Minibinder variants against an alphaproteobacterial DUF2493 protein

The target was a DUF2493 domain-containing protein from Alphaproteobacteria.

Target sequence: MRVLVCGGRDYGVVPRDLIRAPWGHYARQRAEDQIARLNRTLSERERPSVVIHGAAAGADEFARRWAKHNGVSDEPYPANWYPNGRAGGLDKAAGPNRNARMIAEGKPDLVIAFPGGKGTADMIRKARAAGIPVEIVEEKTP

Starting binder: NIAELRERIFESMFNLHMRLFKLKEKGVEAPPDRTPDQLRARLDAIYAAAGDDEDSKRRALAQQKEVAKLIEELEEEAAAQ

Co-folded model of the target and the binder:
Amino acid sequence: MRVLVCGGRDYGVVPRDLIRAPWGHYARQRAEDQIARLNRTLSERERPSVVIHGAAAGADEFARRWAKHNGVSDEPYPANWYPNGRAGGLDKAAGPNRNARMIAEGKPDLVIAFPGGKGTADMIRKARAAGIPVEIVEEKTP
Amino acid sequence: NIAELRERIFESMFNLHMRLFKLKEKGVEAPPDRTPDQLRARLDAIYAAAGDDEDSKRRALAQQKEVAKLIEELEEEAAAQ
């Protein structure tokens, strides 16, 4: 089963300005709980043949780490933010185009979506339009 | 007790900072006197002004709740944008 993982770039991440704050232990605990949730979600199912991800921070990075630690191949799809070099400017469609390539070229059998923003919503929409099952992982713990 | 109030302040500060961080990432249009950066500065000032006594910590929690209402309004406006 080819499994695509998506989610927020802040999923499992401690924001920089919270690392040293007096309340930083809550930030670390939230990040640890998110990482544990991702690890549990991937480990509780049939072993994927490959983990497809967007090569971004957060959910993508922790999915890549899970694959590496579990002897599963990962298939990264980085966004092409500067198709004409930095002088050519930012391509605002790079994220959505990368998501489309993950569907068309990655050919996932299942999408697992962790909490995220507009990029995660775009991925869910594209997966559903392609008839691919989507599992939504809620942020709240059992 | 004072230890419980301290932890409630820490938890409130964490939760409100995270909500403001997410609003800033979205680029939410906000009134010039209550942008995410300004509300974060207000939270930091509330924390810095809180003393070690129980009454001071209760006042800080109340002030954090007032900022939380403003954050909620921005979140509702962001959902409408």

All structures and effects on binding described here were predicted by computer, and none was measured.

1. With E11I, the binder showed a large improvement in predicted binding. The starting design could not be placed reliably on the target, whereas this variant docked with I11, on helix 1, against target Y26. A branched hydrocarbon probably suited the aromatic ring better than a carboxylate, which is costly to remove from water. This variant became the parent.

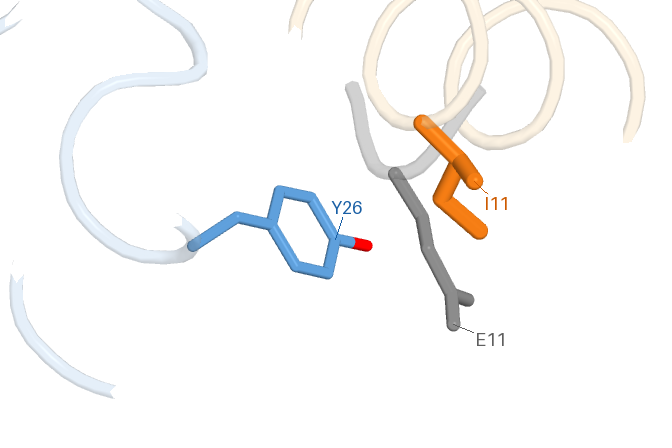
E11I beside target Y26, with the old side chain in gray, the new one in orange and the target in blue. In every panel, a dashed line is a polar contact in that particular model; the text counts only contacts that most of the models share.

2. The parent was changed by Y47H, and predicted binding was impaired. On helix 2, Y47 had rested against target P22 and W23, while histidine reached only W23. The smaller, more polar ring seemed to cover this nonpolar patch less well, and Y47 was kept.

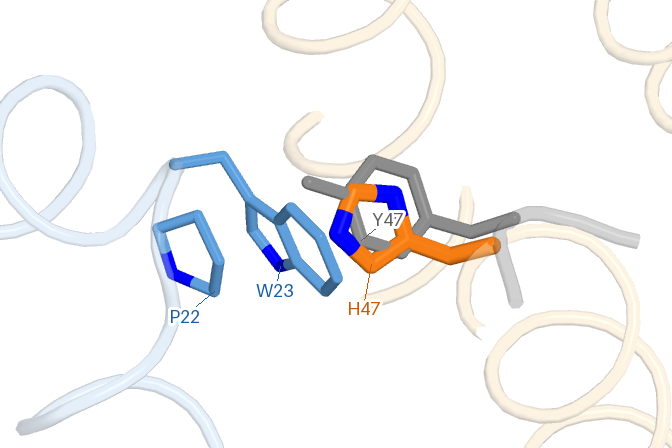
Y47H with target P22 and W23.

3. As for Y47I, it was predicted to bind far more loosely than the parent and was dropped. Without the tyrosine against target P22 and W23, no reliable binding mode emerged. Taken with the histidine result, this suggested that the position needed a large, flat ring and that hydrophobicity alone was insufficient.

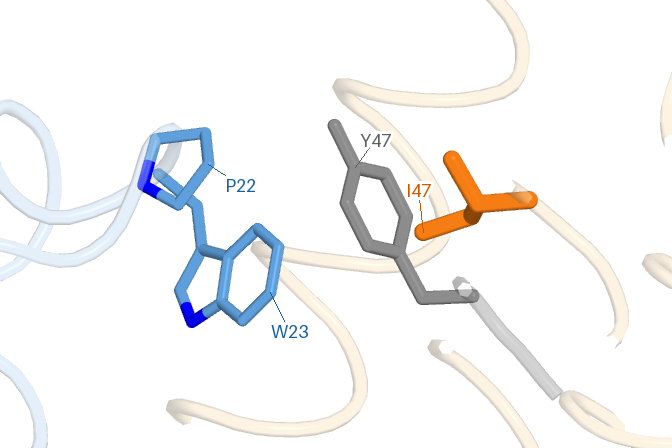
Y47I laid onto the parent's pose, near target P22 and W23.

4. Compared with the parent, the binder carrying E7D showed a large loss of predicted affinity. E7, on helix 1, had hydrogen-bonded to target Y26, which aspartate only grazed. The charge was unchanged, so the shorter reach was the likely cause. A new salt bridge from binder K22 to target D10 did not compensate, and E7 stayed.

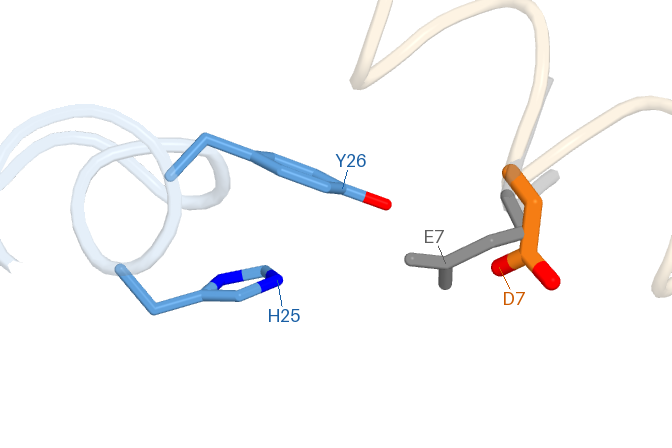
E7D with target H25 and Y26.

5. For the M13A/E29P/Y47H variant, the modelled interface was far worse, with no dependable placement. In the parent, M13 on helix 1 touched target W23, Y47 covered target P22 and W23, and loop residue E29 had no steady partner. Y47H had already hurt alone. Trimming M13 may have further uncovered target W23, but its effect could not be separated from the proline's. None was kept.

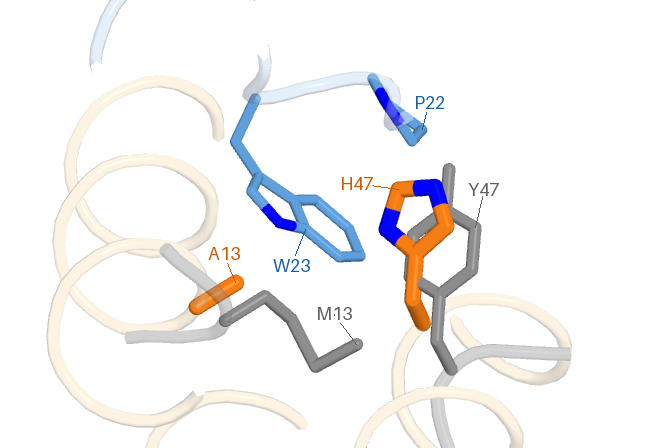
Y47H and M13A with target P22 and W23.

6. Giving the parent E7L resulted in a large loss of predicted binding. Leucine could not replace the glutamate's hydrogen bond to target Y26, and the docking became uncertain. That tyrosine apparently favored a polar partner at binder position 7, even though it favored a nonpolar one at position 11. The parent stood.

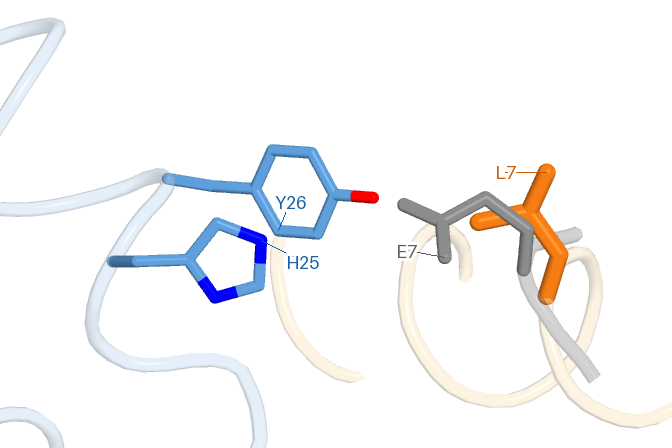
E7L with target H25 and Y26.

7. The binder was changed by F10A/M13A/F21Y, and severe impairment of predicted binding followed. Along helix 1 of the parent, F10 had met target P22 and W23, M13 target W23, and F21 target D10 and P15. The variant had no trustworthy pose and was discarded. Lost packing around target W23 was a plausible cause, though the added hydroxyl at binder position 21 could also have contributed.

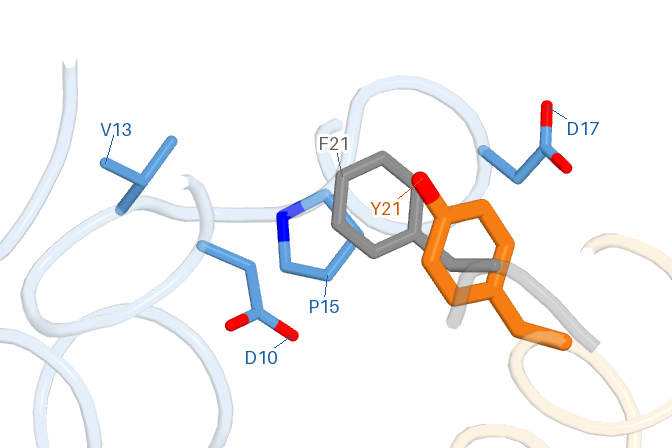
F21Y with target D10, V13, P15 and D17.

8. With I11E/M13W/Y47S, the binder was expected to hold the target far more loosely, and no clear docking was found. The mutations put a charge back beside target Y26, added bulk beside target W23, and removed the ring covering target P22 and W23. The first and last ran against preferences already seen, so little could be learned about M13W. The parent was retained.

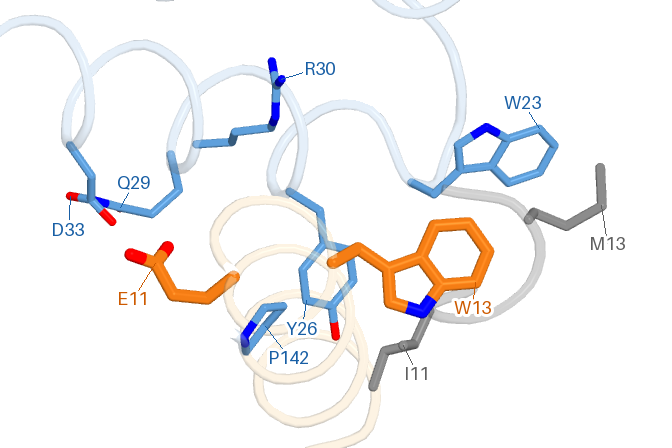
M13W and I11E laid onto the parent's pose, with target W23, Y26, Q29 and R30 among the residues drawn.

9. Relative to the parent, F21R showed a large drop in computed affinity and was rejected. Arginine still touched target P15 and formed a salt bridge with target D17, but gave up the phenylalanine's contact with target D10. Binder K22 also left D10, while binder E25 lost its salt bridge to target R9 and approached the like-charged D10. The new ion pair seemed to come at the expense of its neighbors.

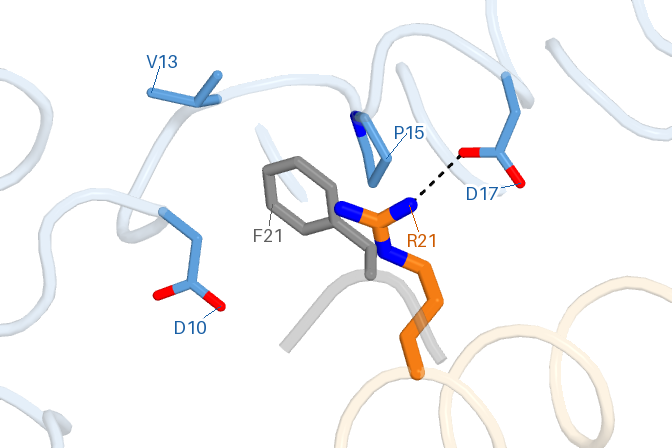
F21R with target D10, V13, P15 and D17.

10. For the F14Y/F21W/E25N variant, the interface was predicted to bind about as well as the parent's. On helix 1, Y14 kept the phenylalanine's contacts with target W23, Y26 and A27 but lost R30. Binder W21 held target D10 and P15 and added V13, while binder N25 gave up the salt bridge to target R9. The changes may have been individually mild or may have cancelled. They were not carried forward.

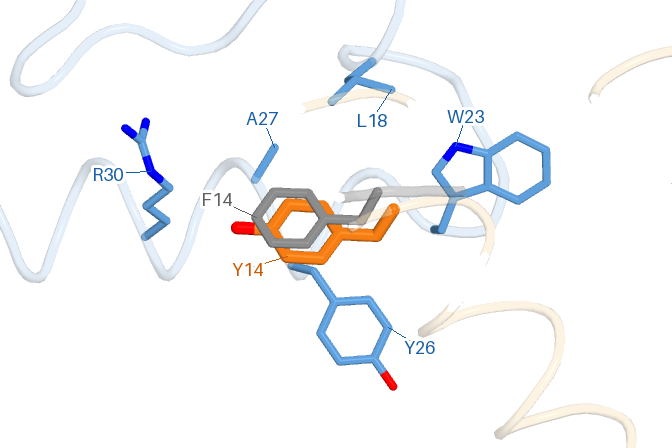
F14Y with target L18, W23, Y26, A27 and R30.

11. Taking on I11L/F21R/E25R cost the binder predicted affinity, so the parent stayed. L11 still lay against target Y26, R21 again traded target D10 for a salt bridge with D17, and R25 paired with target D10 instead of R9. Binder F10 and F14 gained contacts with target Y26 and L18, respectively, while binder M18 left target L18 and binder K22 left target D10 and R30. The loss was milder than with F21R alone, perhaps because an acid no longer faced target D10, though no variant isolated this.

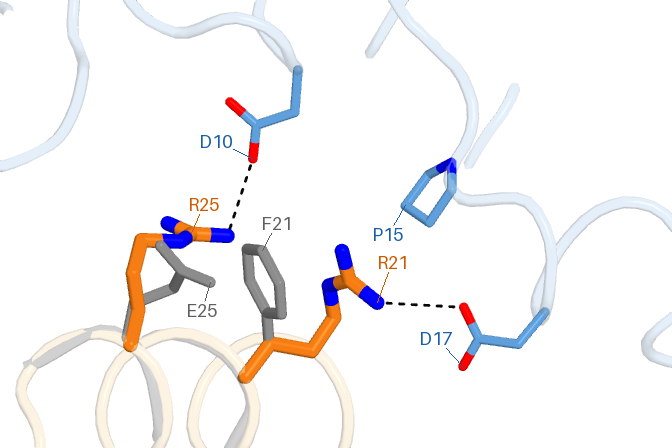
F21R and E25R with target D10, P15 and D17, the parent laid onto the new pose.

12. The parent was changed by F21M, and modelled binding was greatly impaired. Methionine kept target P15 but touched L18 instead of D10. Binder F14 also picked up target L18, and binder K22 lost target D10. As with arginine, a flexible chain seemed a poor substitute for a ring spanning target D10 and P15. F21 remained.

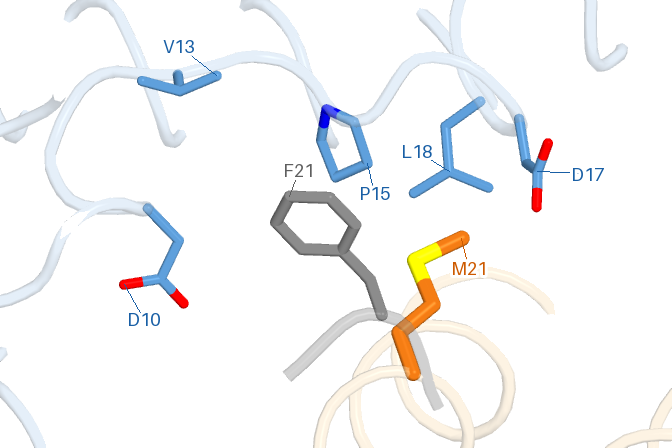
F21M with target D10, V13, P15, D17 and L18.

13. In the case of A78L, binding was predicted to be far looser than the parent's. A78, on helix 3, had only brushed target K118, and leucine made no consistent target contact. These contacts did not explain so large a loss. Alanine was kept.

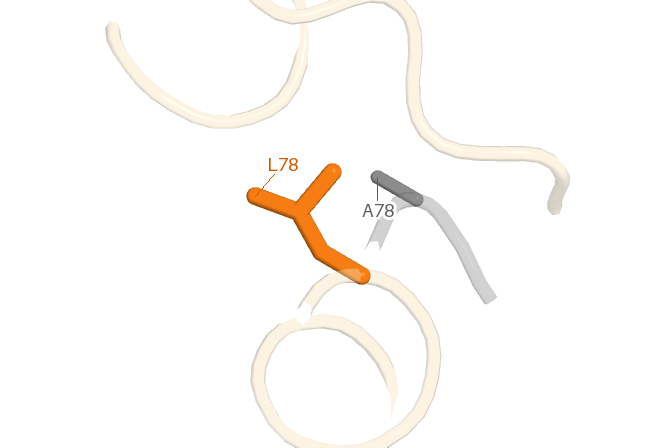
A78L, with no target residue close enough to be drawn.

14. Compared with the parent, the binder carrying E7V lost a great deal of predicted affinity and could not be docked with confidence. Valine offered no side-chain hydrogen bond to target Y26 and is also a weak helix former. Aspartate, leucine and valine together suggested that both the length and the polarity of E7 mattered, and it was retained.

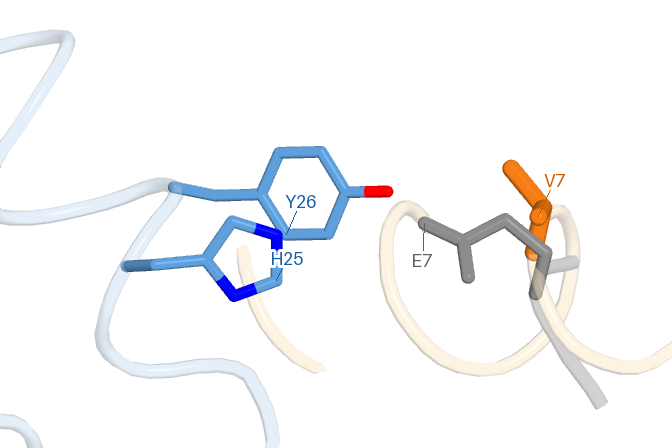
E7V with target H25 and Y26.

15. For the K26Q variant, the interface was predicted to bind better. Neither lysine nor glutamine at this helix 1 position steadily touched the target, although a backbone hydrogen bond appeared between binder A78 and target K118. Removing a positive charge may have helped indirectly, but the local contacts gave no explanation. This variant became the parent.

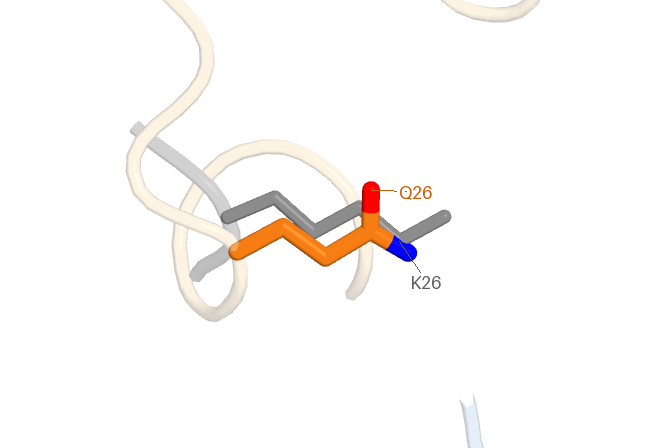
K26Q, with no target residue near enough to be shown.

16. Adding F10L/H17W/E25W to the new parent resulted in a large loss of predicted binding. L10 kept contact with target P22 and W23, and W17, on helix 1, extended the histidine's contact with target L18 to D17 and W23. Binder W25 lay against target R9 without the former salt bridge. Binder K22 moved away from target D10 and R30, and the hydrogen bond to target K118 disappeared. The bulky rings may have disturbed the overall fit, but no single mutation could be blamed, and none was kept.

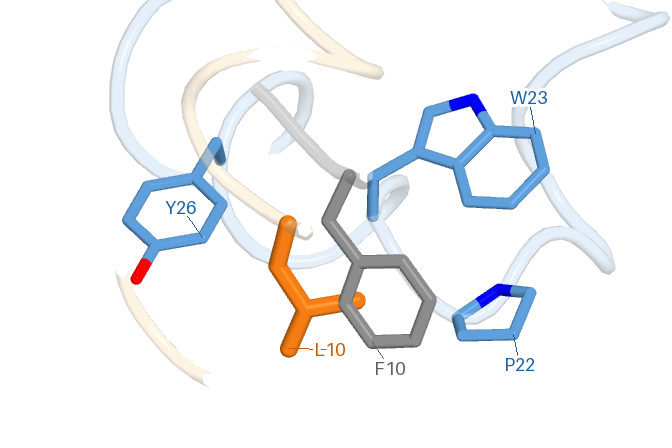
F10L with target P22, W23 and Y26.

17. The binder was changed by F10K/R40K/A79W, and predicted binding was enhanced. K10 only skimmed target P22, W23 and Y26, where phenylalanine had packed against the first two. On helix 2, K40 kept the salt bridge to target D17 without the arginine's packing. On helix 3, W79 lay against target K118, which alanine had hardly reached. An indole along a lysine side chain is often favorable and may have helped, but the gain belonged to the whole set, which passed into the next parent.

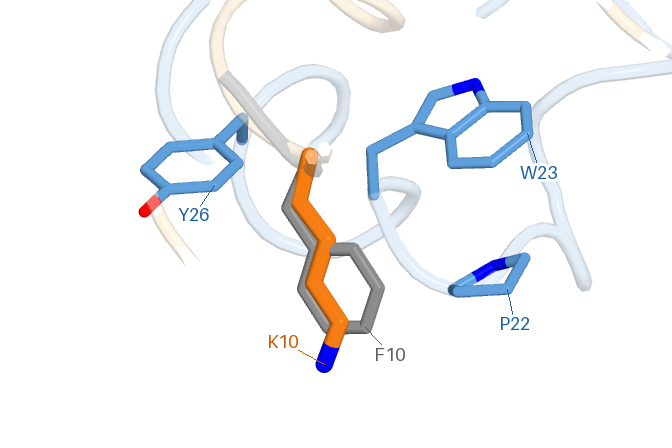
F10K with target P22, W23 and Y26.

18. As for I11F/K22N/E29Y, it was predicted to bind more loosely, and in a different pose. Binder position 11 left target Y26 to pack against target N39 and R40, with a backbone hydrogen bond to N39. Binder position 22 left target D10 and R30 and hydrogen-bonded to the backbone of target G12. Y29 lost the salt bridge that the parent's E29 made with target K92. The new contacts probably reflected the shifted pose more than any local preference, and the variant was set aside.

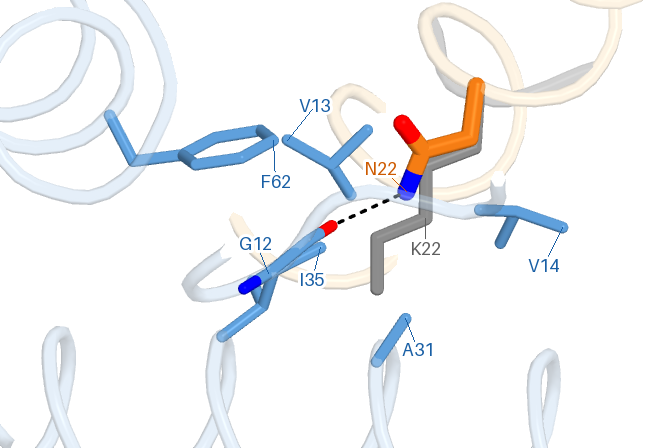
K22N with target G12, V13, V14, A31, I35 and F62, the parent laid onto the new pose.

19. For the K10F/M13R/K40Q variant, predicted binding was far worse, with no reliable pose, and the parent stood. K10F replaced a glancing contact with a residue that earlier parents had accommodated. Suspicion therefore fell on the charge introduced where M13 had met target W23, and on the loss of the K40 salt bridge to target D17, though neither was tested alone.

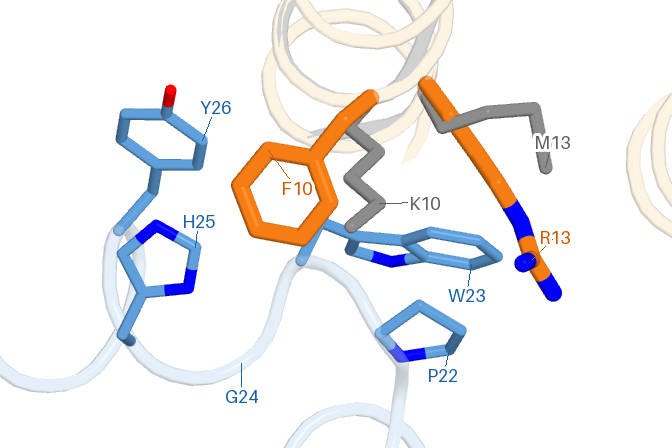
K10F and M13R laid onto the parent's pose, with target P22, W23, G24, H25 and Y26.

The best design was variant 17, which carried F10K/E11I/K26Q/R40K/A79W relative to the start. It ranked far above the starting binder and had a confidently predicted interface.

Final binder: NIAELRERIKISMFNLHMRLFKLKEQGVEAPPDRTPDQLKARLDAIYAAAGDDEDSKRRALAQQKEVAKLIEELEEEAWAQ

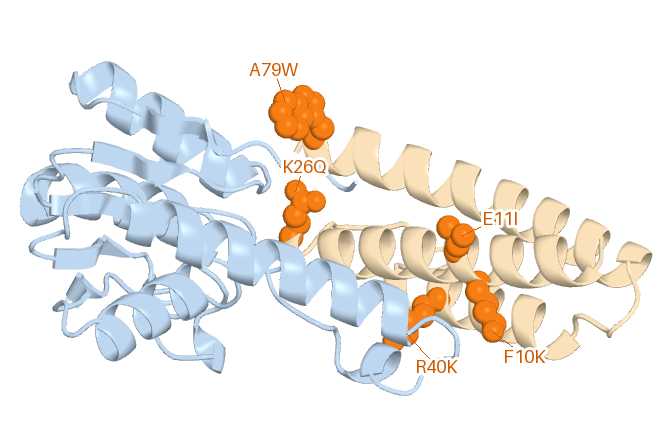
The final complex, with the target in pale blue, the binder in pale orange and side chains that differ from the start as orange spheres.

Overall, the predictions favored nonpolar cover for target P22, W23 and Y26. The binder supplied it with an aliphatic I11, a large aromatic Y47, M13 against target W23, and F14 spanning target W23, Y26, A27 and R30. Beside this patch, they favored glutamate at binder position 7 to hydrogen-bond with target Y26. Further along helix 1, H17 met target L18 and W23, M18 met target P15 and R30, and an aromatic ring at position 21 was preferred over target D10, V13 and P15.

Around that core, the favored design paired binder E25, E29 and K40 with target R9, K92 and D17, respectively, and set binder A78 and W79 against target K118. The separate value of those salt bridges and of W79 was not established. Glutamine was preferred to lysine at binder position 26, and position 10 did not have to be aromatic in the final combination. The predictions argued against an acid at binder position 11, a shorter or nonpolar residue at 7, a smaller residue at 47, a flexible chain at 21 and leucine at 78. Every variant that replaced M13 also fared much worse, though always alongside other mutations.